# Editing a minibinder against a PPC domain protein

A surface built largely from β-strands poses a mixed chemical problem. Backbone groups, aromatic rings and polar side chains lie close together, and a binder must cover the greasy parts without leaving buried polar groups unpaired. Here that surface belongs to a PPC domain-containing protein from Alcaligenaceae, and the binder has 84 residues.

Target sequence: MSSRVLSVADWDVDDFQLHIEAGASIWDGVHQALKNAGIRFAQLEFLPGPLDVAVYHTAPPEQSGKTLVKYGAGIHLGRALLFSANAIYGAGFNGSPLLHCHGFLVDANDAMHGGHLDVVNCIAGAAGLSVQVGATPNIGFAADLDRTSNMHIFHPVRREGLSHGI

Starting binder: MEELTEEQKKRLEKVREIAKALEVQTGIPVPLDEGTTASVAAQEDHAVFSINRVDDEGNRTLIQGQIDKDDNIQNLEVYEFKRK

The predicted pose of the binder on its target:
């Protein structure tokens, strides 16, 4: 049993599959679909598919130990294959919806890239994107600083504790 | 049964390095068996990784992060999804 478990999802709820239409950003496709379905918290698995615009960030190693790891400027690939991605949809620091997405991309030169996707600026290509969603009605995800990793990450919380925070 | 390419061997070796670093630095066991899949993308001064495990009961563990040139694990996220 790992002492470093950051979230737990209960899969008793039915899986939900959504499609992001060509030309939509990942954010718009996911947020609109989940909002329309009344889903506030979910884990997402992206199937391979085209991006007409791919943007991601990675964080150079922090050597001093004095600050949080900082993401660099967005890395723009233009067209790319979204090879795979996993995301958490939950509440950000201010309670607003946030999609935290970690993915792997193949660029036009067949090079593999990986990092945190800029979901607002990743634009689905002609075939669109298919996404498997696992909604968690009784378990929420709220972003907070994780002192073990020194990173802001989602933590599981009971749903009634997520309304407005304190 | 096909032999691994040199590229596949290098990727497997990197995954083993990452799994060992994870266990040493975090205590998270990362068995590299048939239930484990991993992606690694090399960057200039670190590698980004994702490791997905499914156990015999269908529970899934997702481990994502990066590893620097000194084998230090950073940006670590661990999610466990339990089946009923």
């Amino acid at each position: 049993m790992s002492s470093r478990v950051l979230s737990v999802a209960d899969w008793d709820v039915d899986d939900f599959q959504l499609h992001i239409e060509a030309g939509a950003s990942i954010w718009d496709g996911v947020h609109q679909a989940l909002k329309n379905a009344g889903i506030r918290f979910a884990q997402l698995e992206f199937l391979p598919g085209p991006l007409d615009v791919a943007v991601y960030h990675t964080a150079p190693p922090e050597q001093s130990g004095k600050t949080l790891v900082k993401y660099g400027a967005g890395i723009h690939l233009g067209r790319a294959l979204l090879f795979s991605a996993n995301a958490i949809y939950g509440a950000g620091f201010n309670g607003s919806p946030l999609l935290h997405c970690h993915g792997f991309l193949v660029d036009a030169n067949d090079a593999m890239h990986g990092g945190h996707l800029d979901v607002v600026n990743c634009i689905a290509g002609a075939a669109g994107l298919s996404v498997q969603v696992g909604a968690t009605p009784n378990i929420g995800f709220a972003a907070d600083l994780d002192r073990t990793s020194n990173m802001h990450i989602f933590h599981p919380v009971r749903r009634e504790g997520l309304s407005h925070g304190i | 049964m096909e032999e691994l390419t040199e590229e596949q061997k290098k990727r497997l070796e990197k995954v083993r390095e990452i799994a060992k670093a994870l266990e040493v630095q975090t205590g998270i066991p990362v068995p590299l068996d048939e239930g484990t899949t991993a992606s690694v993308a090399a960057q200039e001064d670190h590698a980004v990784f994702s490791i997905n495990r499914v156990d015999d009961e269908g529970n899934r563990t997702l481990i994502q992060g990066q590893i620097d040139k000194d084998d230090n694990i950073q940006n670590l996220e661990v999610y466990e999804f339990k089946r009923k």

All structures and outcomes are computed, with no affinity measurements behind them. Each variant is built on the best design so far, the incumbent, and compared with it.

## Q66Y and E77S

The predicted outcome for Q66Y with E77S is a loss against the starting design, which stays the incumbent. Binder Gln66 gives up its hydrogen bond to the backbone of target Ala59, and tyrosine finds no steady partner. Ser77 loses glutamate's bond to target His100, while binder Asp45 and His46 release the target's Thr58–Pro61 loop. The cost may reflect these losses together.

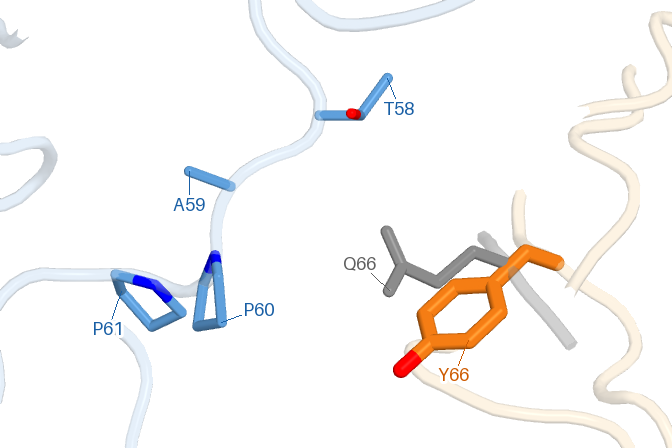
Q66Y beside target Thr58 to Pro61, with the old side chain gray, the new one orange and target residues blue. Dashes in these pictures mark polar contacts in a single prediction; the description keeps to bonds found in a majority of the models.

## A41V and V48M

The binder bearing A41V and V48M is predicted to stick less well than the incumbent. Both larger side chains keep their old target partners, including Phe104. New hydrogen bonds form elsewhere, but binder His46 loses its bond to target Thr58. The added bulk may disturb the fit.

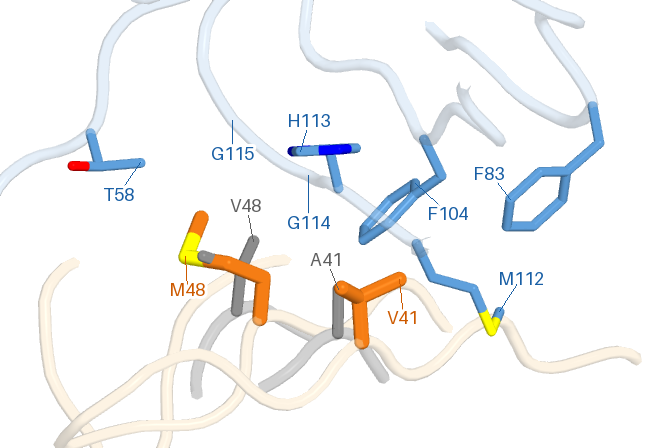
A41V and V48M near target Phe104 and Met112 to Gly115.

## Q25G and Q43M

By the model's reckoning, the Q25G and Q43M variant binds more strongly and becomes the incumbent. Binder Gln25 has no steady contact, whereas Gly25 forms a backbone hydrogen bond with target Met112, perhaps because losing the side chain allows a closer approach. Binder Met43 turns glutamine's glancing contact into packing against target Tyr56, Thr58 and Gly114, as suits a flexible, nonpolar chain. Either edit could account for the gain.

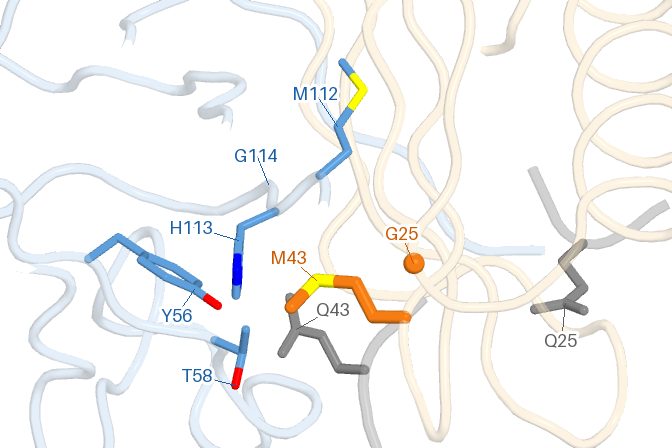
Q25G and Q43M with target Tyr56, Thr58 and Met112 to Gly114.

## S39V and Q66E

With S39V and Q66E, the binder is expected to bind more readily, and both edits carry forward. Val39 keeps serine's contact with target Phe104 and adds Phe83, a plausible reward for placing a hydrocarbon beside aromatic rings. Binder Glu66 loses the hydrogen bond to target Ala59, so that bond appears dispensable.

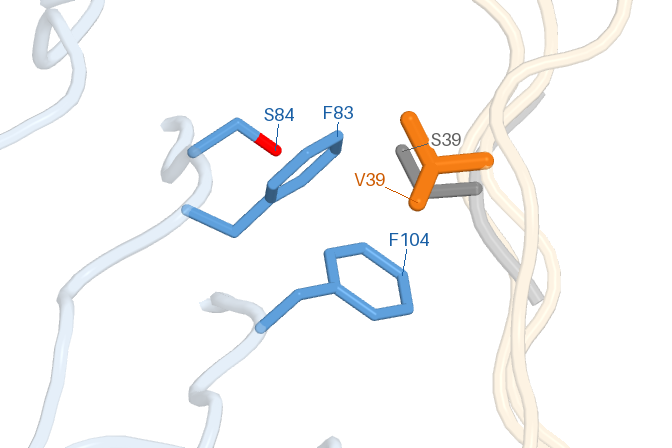
S39V beside target Phe83, Ser84 and Phe104.

## E2Q and V48R

For E2Q with V48R, the prediction is a loss, and the incumbent stays. Binder Arg48 reaches target Thr58 and Gly115 and hydrogen-bonds to the Gly114 backbone, but gives up valine's contact with His102. Binder Gln2 loosens its hold on target Val5, and binder Glu77 loses its bond to target His100. Burying arginine's charge may cost more than its reach earns.

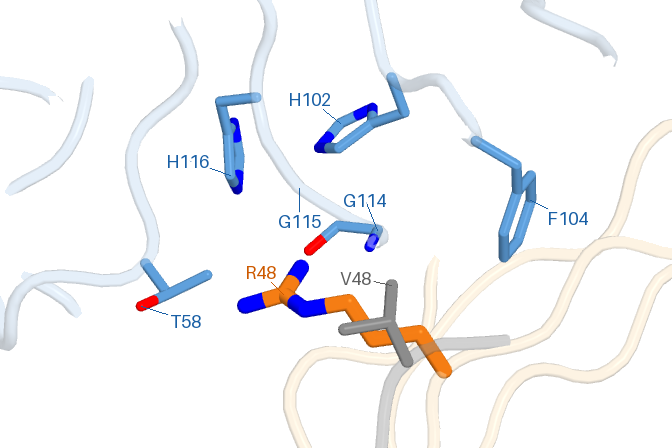
V48R among target Thr58, His102, Phe104 and Gly114 to His116.

## L4Y and F49Y

The binder bearing L4Y and F49Y sticks less well in the model, so neither edit is kept. Tyr4 only grazes target Arg4, where leucine has no steady contact. Tyr49, like phenylalanine, merely brushes target His102 and Phe104. The contacts do not explain the decline.

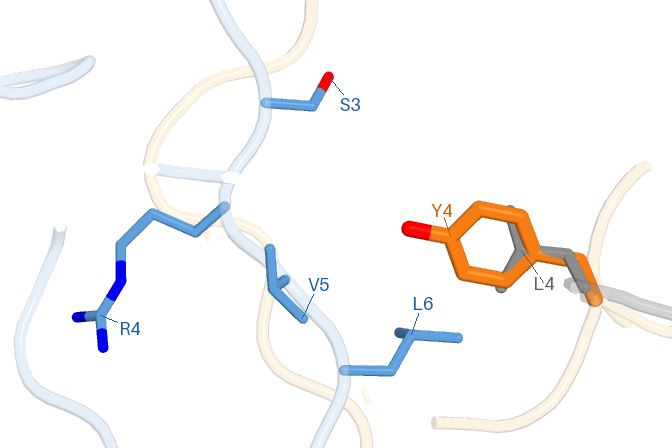
L4Y near target Ser3 to Leu6.

## A42P and E80R

The model rates the A42P and E80R variant a weaker binder than the incumbent. Binder Arg80 keeps glutamate's backbone pairing with target Val8 but loses the pairing with Leu6 and the contact with Val5. Binder Pro42 drops alanine's faint contact with target Met112 and, lacking an amide hydrogen, may also disrupt its own strand.

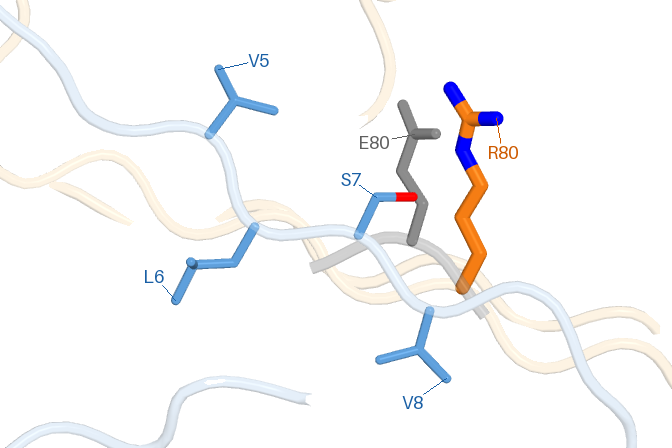
E80R along target Val5 to Val8.

## L4V and K82Y

Given L4V and K82Y, the binder is predicted to bind about as before, leaving the incumbent in place. Val4 just skims target Val5. Binder Tyr82 leans on target Val8, and its backbone pairs with Ala9 and Trp11 where lysine's pairs with Val8 and Trp11. This looks like an even trade.

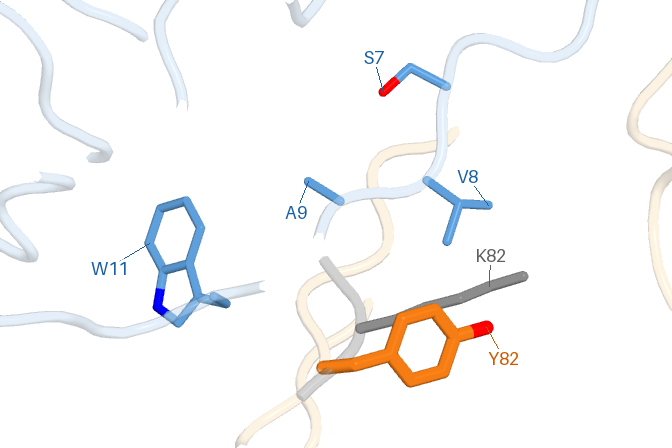
K82Y beside target Val8, Ala9 and Trp11.

## H46A and Q64F

The computed outcome for H46A with Q64F is a loss, and both are dropped. Binder Phe64 retains glutamine's contact with target His102 and adds Asn86, while Ala46 forfeits histidine's contact with target Thr58. That vacancy, or a nonpolar ring among polar neighbors, could be responsible.

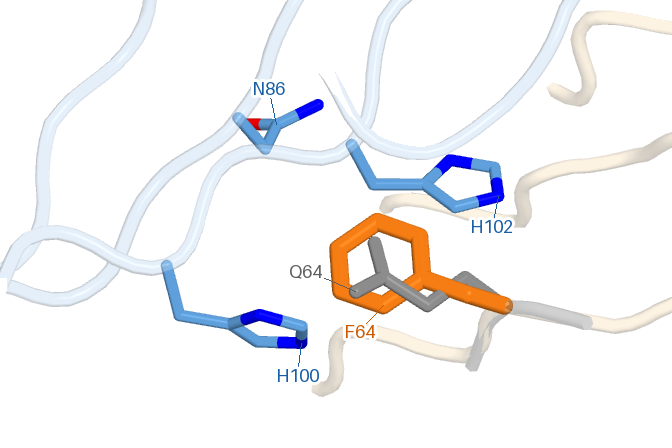
Q64F facing target Asn86, His100 and His102.

## V48H and Q64L

Bearing V48H and Q64L, the binder is expected to stick less well than the incumbent. His48 still meets target Phe104 and Gly114 but loses His102, which binder Leu64 touches much as glutamine does. Methionine, arginine and histidine at binder position 48 all appear in losing variants, suggesting that compact valine fits best, though none is tested alone.

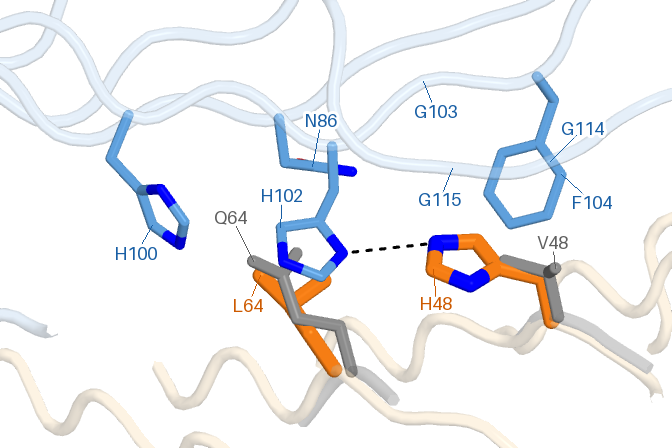
V48H and Q64L around target Asn86, His102, Phe104 and Gly114.

## P29R and E80V

By the model's reckoning, P29R with E80V makes a stronger binder, the new incumbent. Arg29 keeps proline's contact with target Phe83 and adds a hydrogen bond to its backbone. Binder Val80 gives up target Val5 but preserves backbone pairing with Leu6 and Val8, consistent with valine's preference for strands. Binder Asn52 also gains a bond to target Asn86. The two edits' contributions cannot be separated.

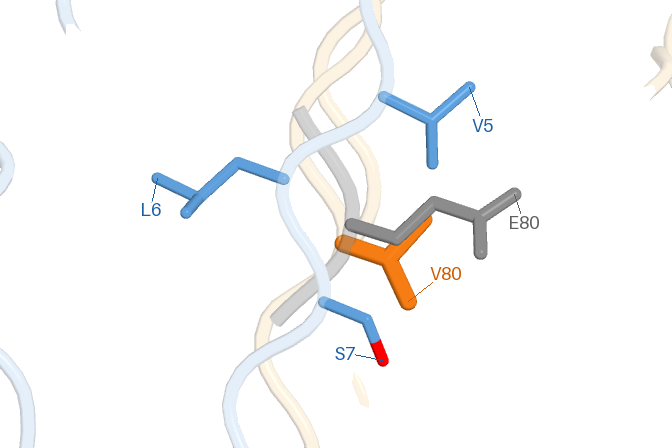
E80V alongside target Val5, Leu6 and Ser7.

## R60K and E77S

With R60K and E77S, predicted binding is about unchanged, and the incumbent stands. Binder Lys60 loses arginine's salt bridge to target Asp15, and Ser77 loses glutamate's bond to target His100. Neither interaction seems essential. This hints that Q66Y drives the earlier loss with E77S, although the background differs.

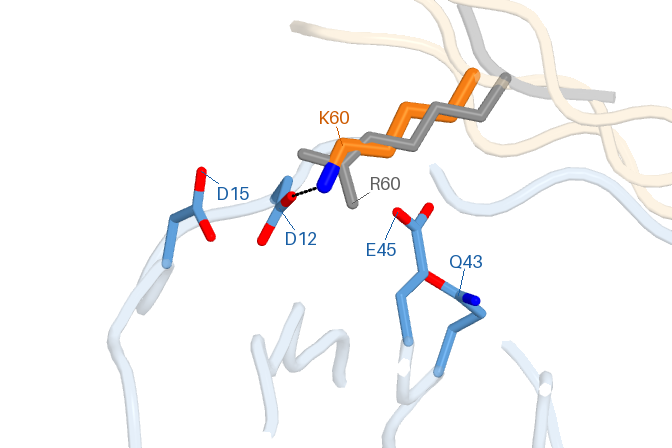
R60K near target Asp12, Asp15, Gln43 and Glu45.

## I28L and V78R

The predicted result for I28L with V78R is a wash, so neither carries forward. Leu28, like isoleucine, stays at the fringe near target Met112. Binder Arg78 loses valine's firm contact with target Val5 and its backbone bond to Leu6. The contacts leave this tolerance unexplained.

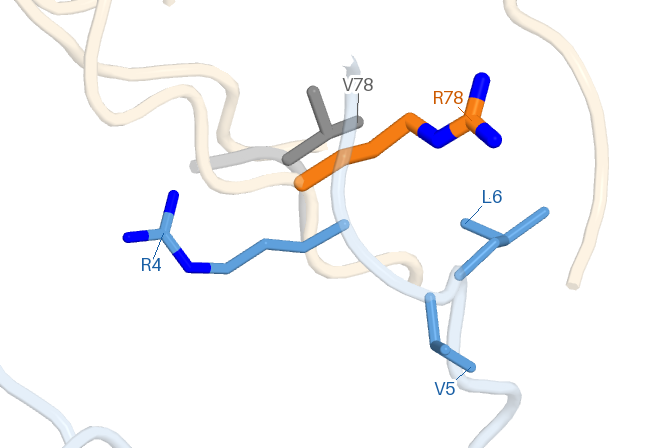
V78R beside target Arg4, Val5 and Leu6.

## R29I and L76H

The binder bearing R29I and L76H is predicted to stick far less well, and the incumbent remains. Ile29 still lies against target Phe83, but its side chain cannot hydrogen-bond to the backbone. The more polar His76 abandons leucine's contact with target Met1, and binder Asn52 loses target Asn86. Weakening separate parts of the interface together may explain the steep fall.

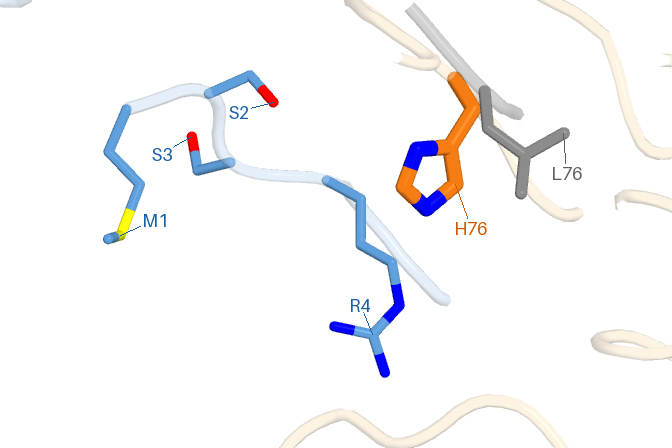
L76H near target Met1 to Arg4.

## G25L and M43Q

In the model, the G25L and M43Q variant is a far weaker binder than the incumbent. Leu25 loses glycine's backbone bond to target Met112, and binder Gln43 only brushes the Tyr56 patch that methionine covers. The binder shifts, separating its Arg29 from target Phe83. This supports the value of glycine and methionine as a pair, without isolating either.

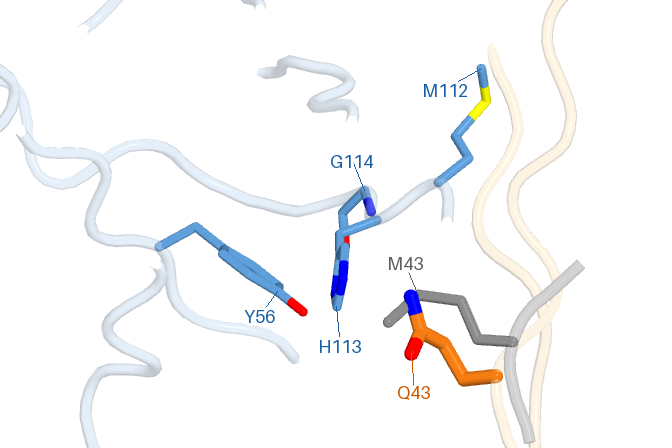
M43Q with target Tyr56 and Met112 to Gly114.

## E2L and R60K

With E2L and R60K, the binder is expected to bind much as before, and the incumbent is retained. Leu2 trades target Val5 for Leu6. This time binder Lys60 keeps the salt bridge to target Asp15 and also contacts Trp11. Either positive side chain appears acceptable here.

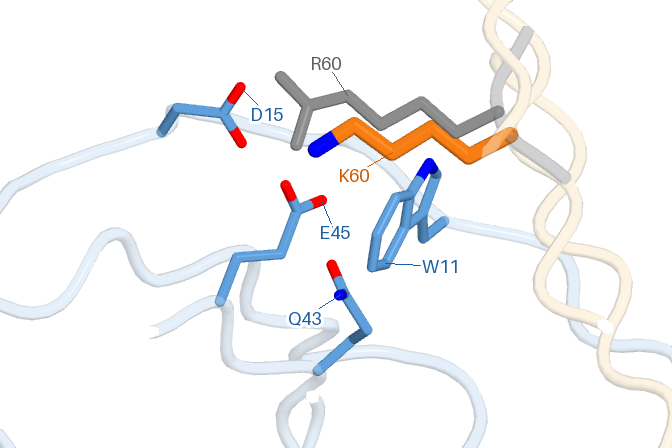
R60K among target Trp11, Asp15, Gln43 and Glu45.

## What the target wants

The best design carries Q25G, P29R, S39V, Q43M, Q66E and E80V. Its modelled interface is confident, and it is predicted to bind far better than the start.

Final binder: MEELTEEQKKRLEKVREIAKALEVGTGIRVPLDEGTTAVVAAMEDHAVFSINRVDDEGNRTLIQGEIDKDDNIQNLEVYVFKRK

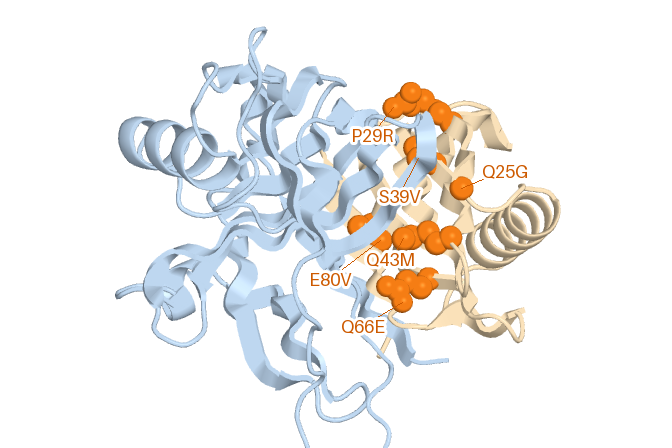
The final complex, with the target pale blue, the binder pale orange and side chains that differ from the start as orange spheres.

Because edits come in pairs, individual preferences remain inferences. The predictions favor compact nonpolar residues, binder Val39, Ala41 and Val48, against target Phe104, with binder Met43 covering target Tyr56 and Gly114. They also favor hydrogen bonds to the target's backbone: from binder Gly25 to Met112, from binder Arg29 to Phe83, and from the binder strand around Val80 to Leu6 and Val8. Binder Leu76 supplies a hydrophobic partner for target Met1, and Gln64 a polar one for target His102.

Binder positions 2, 28, 60, 77, 78 and 82 look more forgiving. The predictions argue against bulk at 25 or 48, nonpolar replacements at 64, proline at 42 together with arginine at 80, and giving up Arg29 and Leu76 together.